# Fitting an antibody to a TfoX N-terminal domain

A surface of short, charged and polar side chains poses a chemical problem: it offers little greasy area to bury, and each polar group stripped of water needs a new partner. Such a site, formed by two helical stretches and a loop, lay on a bacterial TfoX N-terminal domain-containing protein.

Target sequence: MIDPDRIARYERLVASNSNFELKGKNMLFTSVNGYMFSQLNKAGELGIRLSKEDGEEFIKTYQSSLFKSYGAVMRGYVVLPDSMLDNTALAAKFLQKSYEFVLSLPPK

Starting antibody Fv: VH: QVQLQQSGPELVKPGASVKMSCKASGYTFTSSFMGWVKQRTGQGLEWIGEIYPRYGVTYYNEKFKDKATLTADKSSNTAYMQLSSLTSEDSAVYFCARAEKPGVLAFFYWGQGTTVTVSS VL: DIELTQSPASLSASVGETVTITCRASGNILNNLAWYQQKQGKSPQLLVYKASKLADGVPSRFSGSGSGTQYSLKINSLQPEDFGSYYCQHLYGGPPITFGGGTKLEIK

Predicted structure:
Amino acid sequence: MIDPDRIARYERLVASNSNFELKGKNMLFTSVNGYMFSQLNKAGELGIRLSKEDGEEFIKTYQSSLFKSYGAVMRGYVVLPDSMLDNTALAAKFLQKSYEFVLSLPPK
Amino acid sequence: QVQLQQSGPELVKPGASVKMSCKASGYTFTSSFMGWVKQRTGQGLEWIGEIYPRYGVTYYNEKFKDKATLTADKSSNTAYMQLSSLTSEDSAVYFCARAEKPGVLAFFYWGQGTTVTVSS
Amino acid sequence: DIELTQSPASLSASVGETVTITCRASGNILNNLAWYQQKQGKSPQLLVYKASKLADGVPSRFSGSGSGTQYSLKINSLQPEDFGSYYCQHLYGGPPITFGGGTKLEIK
Repeated sequence: MIDPDRIARYERLVASNSNFELKGKNMLFTSVNGYMFSQLNKAGELGIRLSKEDGEEFIKTYQSSLFKSYGAVMRGYVVLPDSMLDNTALAAKFLQKSYEFVLSLPPK
Repeated sequence: QVQLQQSGPELVKPGASVKMSCKASGYTFTSSFMGWVKQRTGQGLEWIGEIYPRYGVTYYNEKFKDKATLTADKSSNTAYMQLSSLTSEDSAVYFCARAEKPGVLAFFYWGQGTTVTVSS
Repeated sequence: DIELTQSPASLSASVGETVTITCRASGNILNNLAWYQQKQGKSPQLLVYKASKLADGVPSRFSGSGSGTQYSLKINSLQPEDFGSYYCQHLYGGPPITFGGGTKLEIK
């Protein structure tokens, strides 16, 4: 069961930039140009998609890990730490960085 | 049609508390954040904070963190703001305002305002 | 926290003139900016969101523009009912949400 507080904080974080669109019903996510860039998994963890270089630096800098959904590692995704789910300015910057990364990919 | 109906004017003494209401109609009360805004006479707008009624999650401007308390009653579609330890600086009009939906953060709907006058 | 600097603080203009009000953010807000009109003794009303999108029912003589840290509201062919105060607001990066200091528009 996903903690309602985590759902609310994810919804508020997505709302921190009106260019983001929250999608999904049972599993909440964001996408643009056919690419997902963030997701709240069943464990209540928030995953964001970054470039390989930025993802490796993120994990090192924030002592984070690879994101899993339905038990499988999601390539290119890192876990946004719990402290950032408190809707800090830093979390919004990384969600924006994720959005910009996927926006740079060829549209599907 | 969406309407936000706020409670009537309050005349209160310094040191007291006041609790005002904002009753929502014409939309799903739990589908968006409800914001609160202060405006002193002849001055600009200050964001006090917001509440997400579905989960009771609140966010406050640091300036108002020890002044304002936001709550919501889902059964009556009503948001509340309590102001404590009132001083003359709290004399203002207080608005409730609603965002359209989580992904579009602008205040599309505003209550008519509640005037609070703190007078000794 | 991102601060908004709105200018001018007051402005006098004649009916039929074109006026421009500016809003400068202390950091990039990625078009997460709204404009409000407030007539004397009334509640604010949304004019523009996402920097350039007109709210429903707003006359087309209003337009918003800008990006990054620099945003503008333009009113073409000023009408008597446009008298009042104008505020910008940002919604980027989570709480707190900040309003500009306002612009009082007076009709000559």

All structures and binding changes described here came from computation, and none was observed experimentally. Residues are numbered sequentially along each chain, without an antibody numbering scheme. Each candidate was built on the template, meaning the best design up to that point, and compared with it.

## The heavy chain and the N-terminal helix

The first candidate carried heavy-chain Y55R and V57A. Y55 had rested against target P4, I7 and A8, and V57 against A8. Binding was predicted to be worse. No reliable pose emerged, but both substitutions plausibly removed nonpolar cover from the helix.

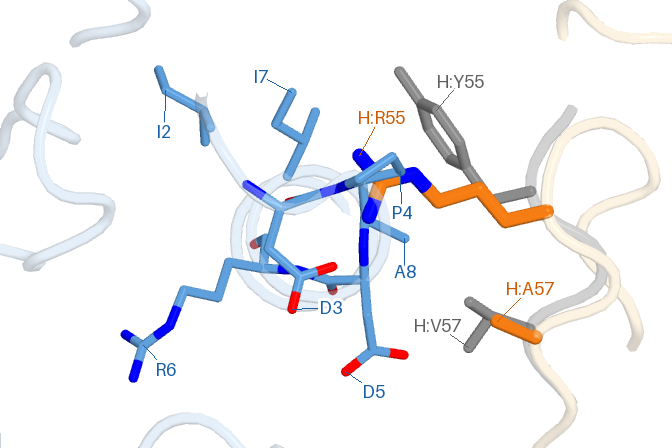
Heavy-chain Y55R and V57A, laid onto the template's pose near target P4, I7 and A8, with old side chains gray, new ones orange and target residues blue. Each close-up shows one of several predicted models, with close polar atoms joined by dashes; the text counts only contacts that most of the models share.

Heavy-chain Y55K altered the same tyrosine, while Y59H replaced a ring lying against target R12. The target was expected to be bound less well. The pose was uncertain, though lysine seemed a poor match for a nonpolar patch.

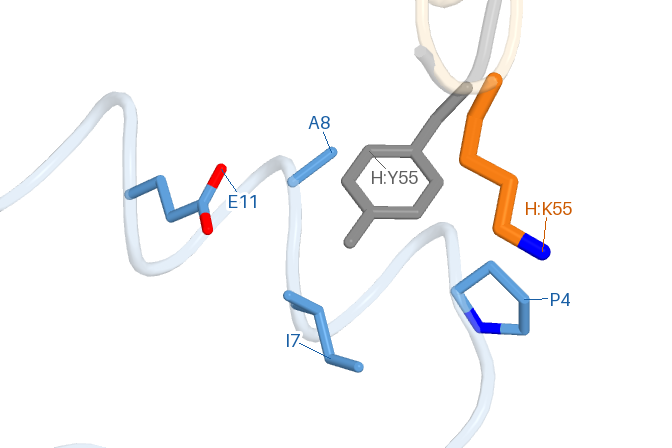
Heavy-chain Y55K, laid onto the template's pose near target P4, I7, A8 and E11.

## The two flanks of the site

Light-chain L30Y replaced a leucine that touched target Q96 and hydrogen-bonded through its backbone to N19. The modelled hold tightened, and this became the template. Tyrosine kept both contacts, perhaps giving Q96 a broader face to lie against. Elsewhere, light-chain Y92 gained a hydrogen bond to the target's A92 backbone and heavy-chain V57 reached target D5, while heavy-chain Y52 stopped packing on target E11.

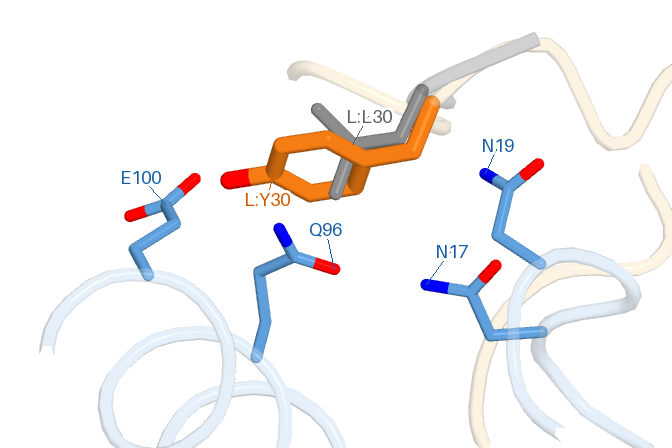
Light-chain L30Y beside target N19 and Q96.

Heavy-chain Y52Q and L105Y came together. Y52 had touched target A8 and hydrogen-bonded to E11, and L105 had met R12 and A15. This candidate was a far stronger predicted binder, and both substitutions were carried forward. Q52 hydrogen-bonded to the target's A8 backbone, and Y105 lay against R12. Heavy-chain Y55 took over the bond to target E11, and heavy-chain F33 reached A15. This rearrangement may have seated the helix better, though neither substitution could be credited alone.

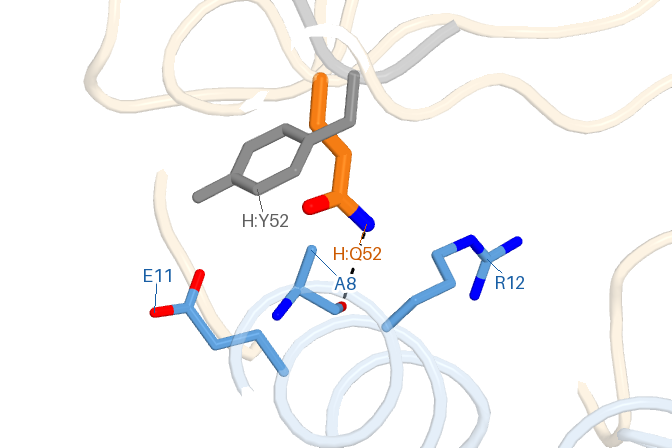
Heavy-chain Y52Q beside target A8, E11 and R12.

## The light-chain loops and their neighbours

Heavy-chain Y105I was combined with light-chain Y30V, Y92R and G93S. The tyrosines had contacted target R12, N19 and Q96, and N17 and A92, respectively, while G93 bonded backbone to backbone with S16 and A89. Computed binding fell far below the template's, with no dependable pose. Losing the rings or crowding the glycine's position could each have contributed.

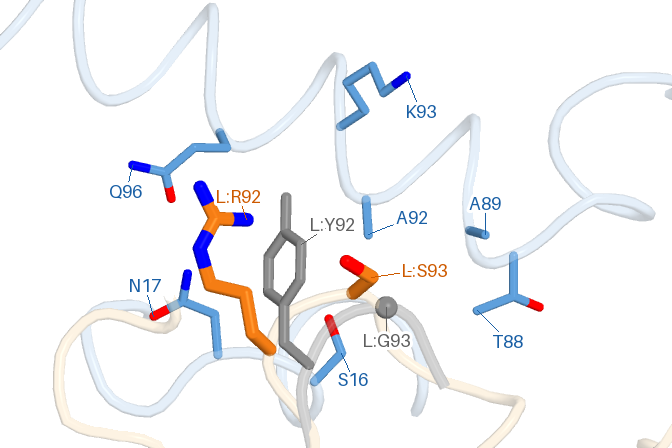
Light-chain G93S and Y92R near target S16, N17, A89 and A92.

The next candidate joined heavy-chain Q52R and Y105L with light-chain L91A and G94A. Q52 had held target A8 and Y105 had met R12, while L91 grazed S16 and G94 grazed R12, S16 and T88. Binding was judged worse in the model. R52 formed a salt bridge with target E11, L105 touched R12, A15 and S16, and A94 met T88 and A89. However, heavy-chain F33 and Y55 lost packing on the helix, which may have outweighed those gains.

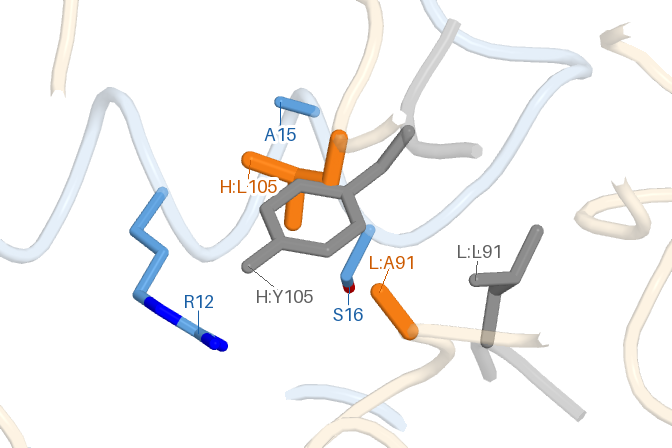
Heavy-chain Y105L and light-chain L91A near target R12, A15 and S16.

Light-chain N32S shortened a residue that hydrogen-bonded to target N17 and S18. Weaker binding was predicted. Serine still bonded to S18 but no longer reached N17, a likely cost in this setting.

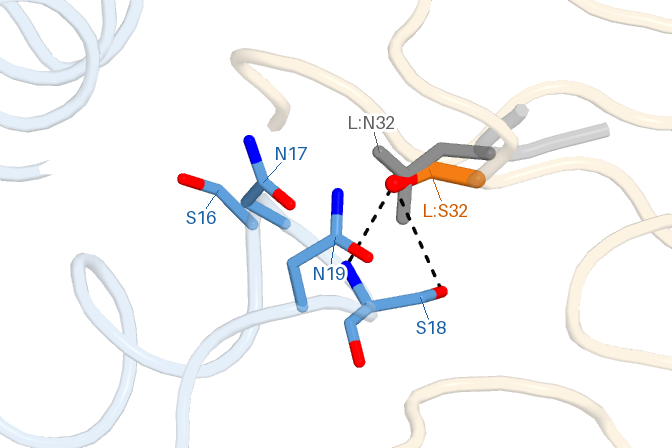
Light-chain N32S beside target N17 and S18.

Light-chain Y30N, Y92F, G93R and G94F changed the tyrosines at target Q96 and A92 and the glycines near S16 and T88. The computed hold was much looser. No pose could be trusted, but large side chains may not have fitted where the backbone approached so closely.

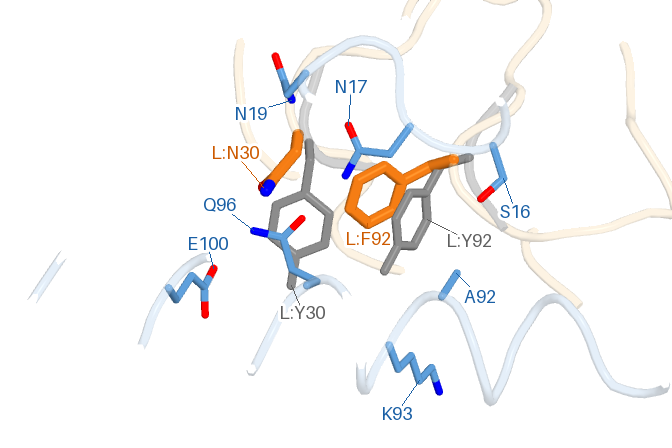
Light-chain Y92F and Y30N, laid onto the template's pose near target N17, A92 and Q96.

Heavy-chain F33Y and Q52F accompanied light-chain Y30Q and Y92N. F33 had covered target R12 and A15, Q52 had bonded to A8, and the tyrosines had met Q96, N17 and A92. The result was a far weaker predicted binder with an unresolved pose. Phenylalanine could not supply glutamine's hydrogen bond, one of several possible causes.

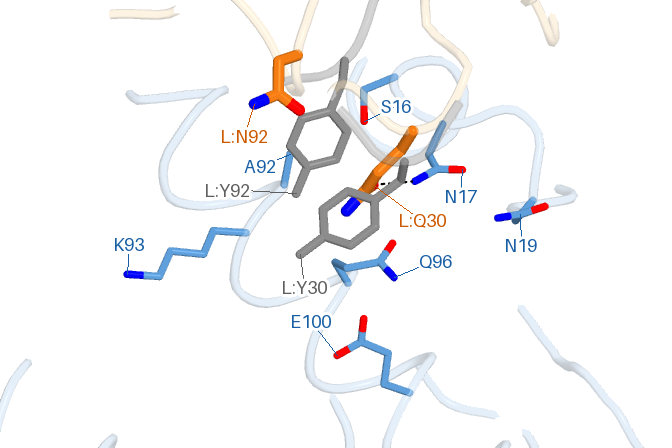
Light-chain Y30Q and Y92N near target N17, N19, A92 and Q96.

Heavy-chain V104N came with light-chain K50Y, Y92D and G93L. V104 had brushed target S18 and K50 had packed against it, while Y92 and G93 held N17, A92, S16 and A89. Modelled binding greatly underperformed the template's. Without a credible pose the cause stayed open, though the same tyrosine and glycine had again been replaced.

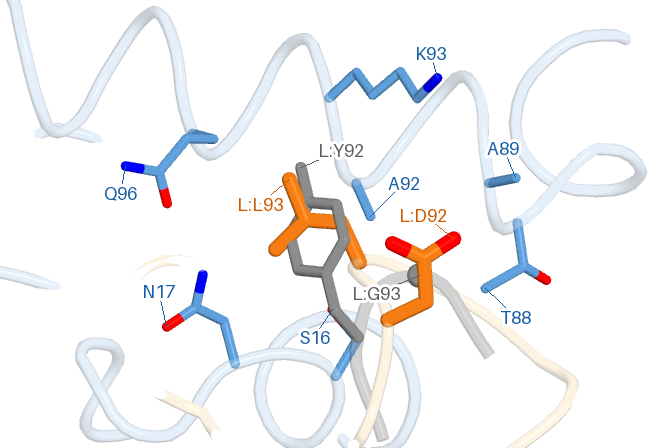
Light-chain G93L and Y92D near target S16, N17, A89 and A92.

## The centre and rim of the interface

Heavy-chain V57S, V104T and Y105L were combined with light-chain N32S. The old residues had touched target A8, S18 (faintly), R12, and N17 and S18, respectively. Predicted binding was better, and this became the template. L105 spread across target R12, A15 and S16, and the light-chain G93 backbone bonded to R12. S57 and T104 only skimmed the target, and S32 bonded to the S18 backbone. N32S had been unfavourable alone, so its effect either depended on context or was outweighed.

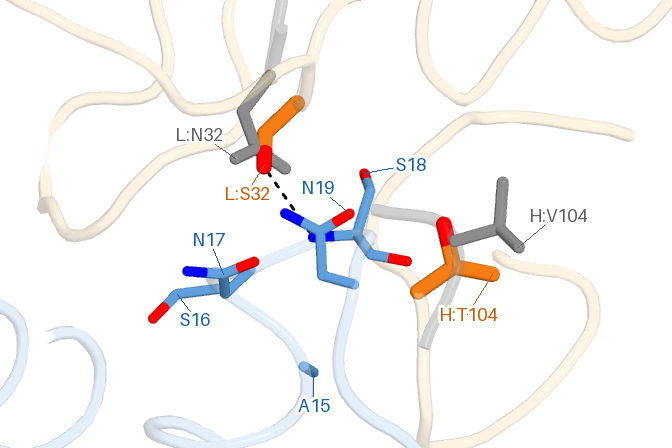
Light-chain N32S and heavy-chain V104T near target A15, N17 and S18.

Heavy-chain Y55N and S57K joined light-chain Y92M and G94F. Y55 had spanned target P4, I7, A8 and E11, S57 had grazed A8, Y92 had held N17 and A92, and the G94 backbone had bonded to T88. The target was expected to be bound far less well. The pose was unreliable, and removing a ring from each flank was a plausible cause.

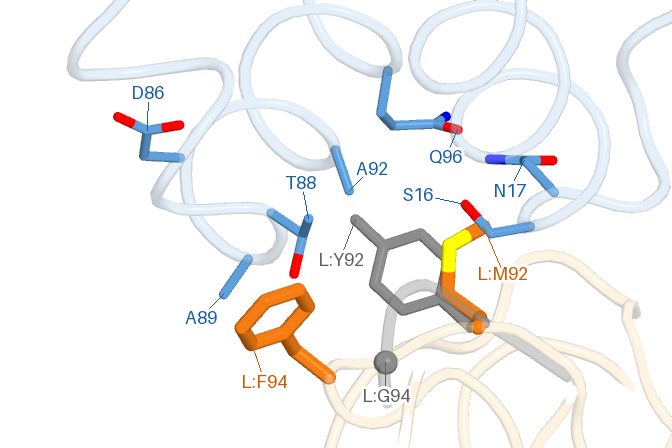
Light-chain Y92M and G94F, laid onto the template's pose near target N17, T88 and A92.

Light-chain I97L changed a residue just within reach of target R12. The modelled hold was about the same, and the template was kept. Leucine was equally peripheral, and a new backbone bond from light-chain N31 to target S18 brought no evident benefit.

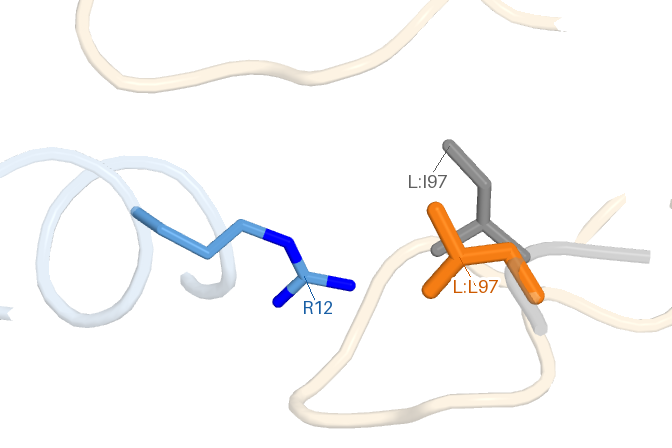
Light-chain I97L beside target R12.

Heavy-chain L105F and light-chain G94D replaced the leucine over target R12, A15 and S16 and the glycine bonded to T88. This was a much weaker predicted binder, with no settled pose. Tyrosine had been accommodated at heavy-chain 105 earlier, so ring size alone seemed an unlikely explanation, and an aspartate near the target's backbone may have been costly.

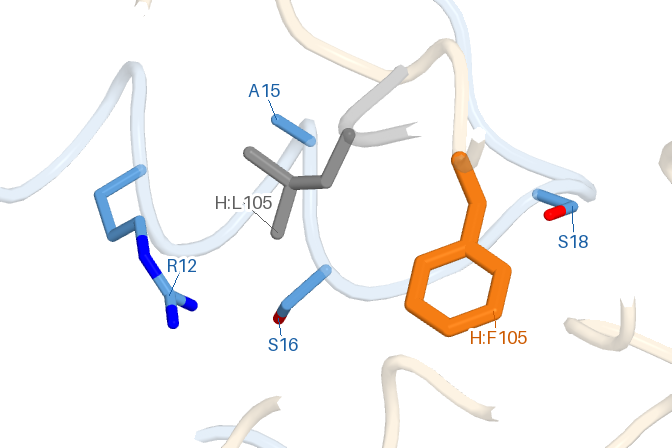
Heavy-chain L105F, laid onto the template's pose near target R12, A15 and S16.

Heavy-chain Y59A removed a ring from target R12, and light-chain G93W replaced the glycine bonded to R12 and S16. Computed binding dropped far below the template's. The pose was uncertain, but the pair probably opened a gap in one place and crowded another.

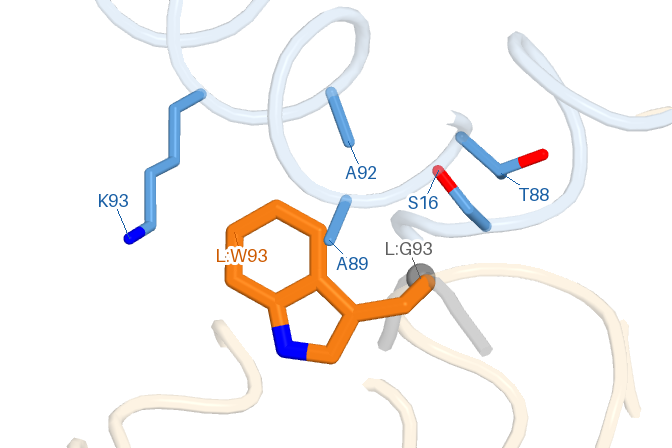
Light-chain G93W near target S16, T88 and A89.

Heavy-chain Q52R, T104V and F108A came with light-chain Y30F. Q52 had bonded to target A8, T104 had brushed A15, F108 had made no lasting contact, and Y30 had met N19 and Q96. Predicted binding was far worse. F30 kept its contacts, but heavy-chain L105 left target S16. R52 again paired with target E11 as heavy-chain Y55 let go of it, suggesting that arginine competed with the tyrosine.

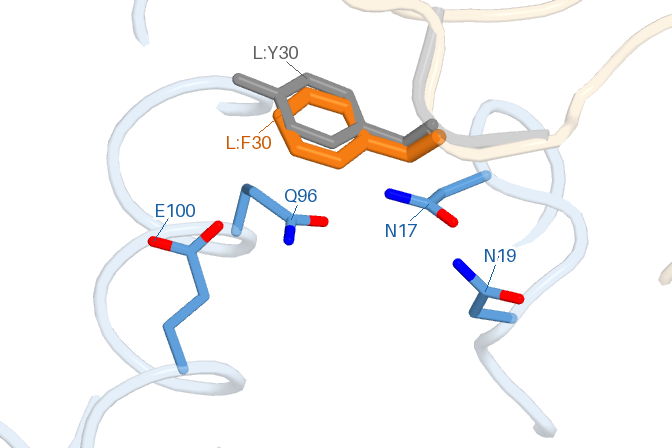
Light-chain Y30F beside target N19 and Q96.

Heavy-chain T58A, F107M and F108G changed residues with no stable target contact, and light-chain L91T changed one that skimmed target A15, S16 and N17. Better binding was predicted, and all were kept. T91 also brushed target S18, and the light-chain N31 and G93 backbones gained bonds to S18 and S16. Heavy-chain E50 and L105 lost packing on target R12, and light-chain Y30 lost its bond to N19. These exchanges did not clearly explain the gain, which may have come from reshaped loops.

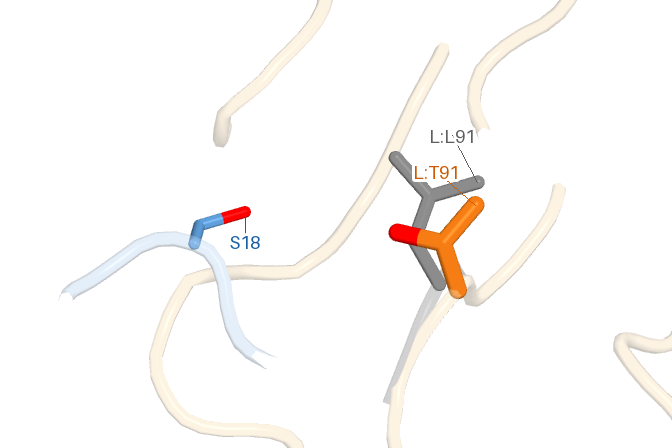
Light-chain L91T beside target S18.

## What the target wants

That last candidate was the best overall, with a confidently modelled interface and far better predicted binding than the starting antibody.

Final sequence: VH: QVQLQQSGPELVKPGASVKMSCKASGYTFTSSFMGWVKQRTGQGLEWIGEIQPRYGSAYYNEKFKDKATLTADKSSNTAYMQLSSLTSEDSAVYFCARAEKPGTLAMGYWGQGTTVTVSS VL: DIELTQSPASLSASVGETVTITCRASGNIYNSLAWYQQKQGKSPQLLVYKASKLADGVPSRFSGSGSGTQYSLKINSLQPEDFGSYYCQHTYGGPPITFGGGTKLEIK

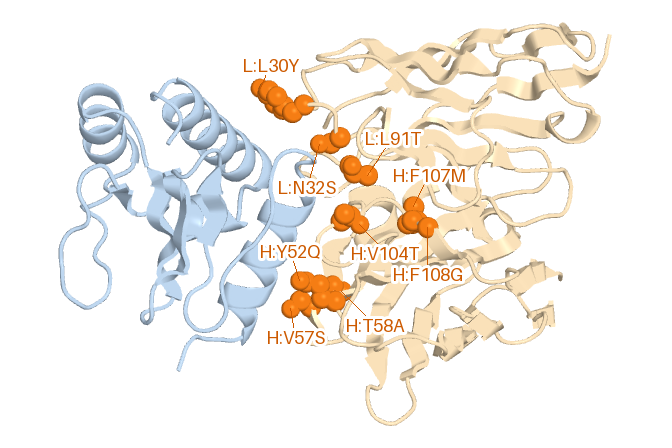
The whole final complex, with the target pale blue, the binder pale orange and side chains that differ from the start as orange spheres.

On the heavy chain, the predictions favoured tyrosine at 55 to cover target P4, I7 and A8 and bond to E11, with glutamine at 52 reaching the A8 backbone. Target R12 stayed between heavy-chain F33 and Y59, its charge met by heavy-chain E50, a position never varied. Leucine at heavy-chain 105 covered target A15 and S16, although tyrosine had also served there.

On the light chain, they favoured tyrosine at 30 against target Q96, tyrosine at 92 against N17 and A92, and a small polar residue at 32 facing S18. Glycines at light-chain 93 and 94 let the backbone bond to target R12, S16 and T88.

The predictions disfavoured candidates that added side chains to those glycines, replaced heavy-chain Y55 or Y59 or light-chain Y92, or put arginine at heavy-chain 52. Those substitutions were only tried in combinations, so each warning remained an inference. Overall, the model preferred aromatic cover over the helices and a close, uncrowded backbone between them.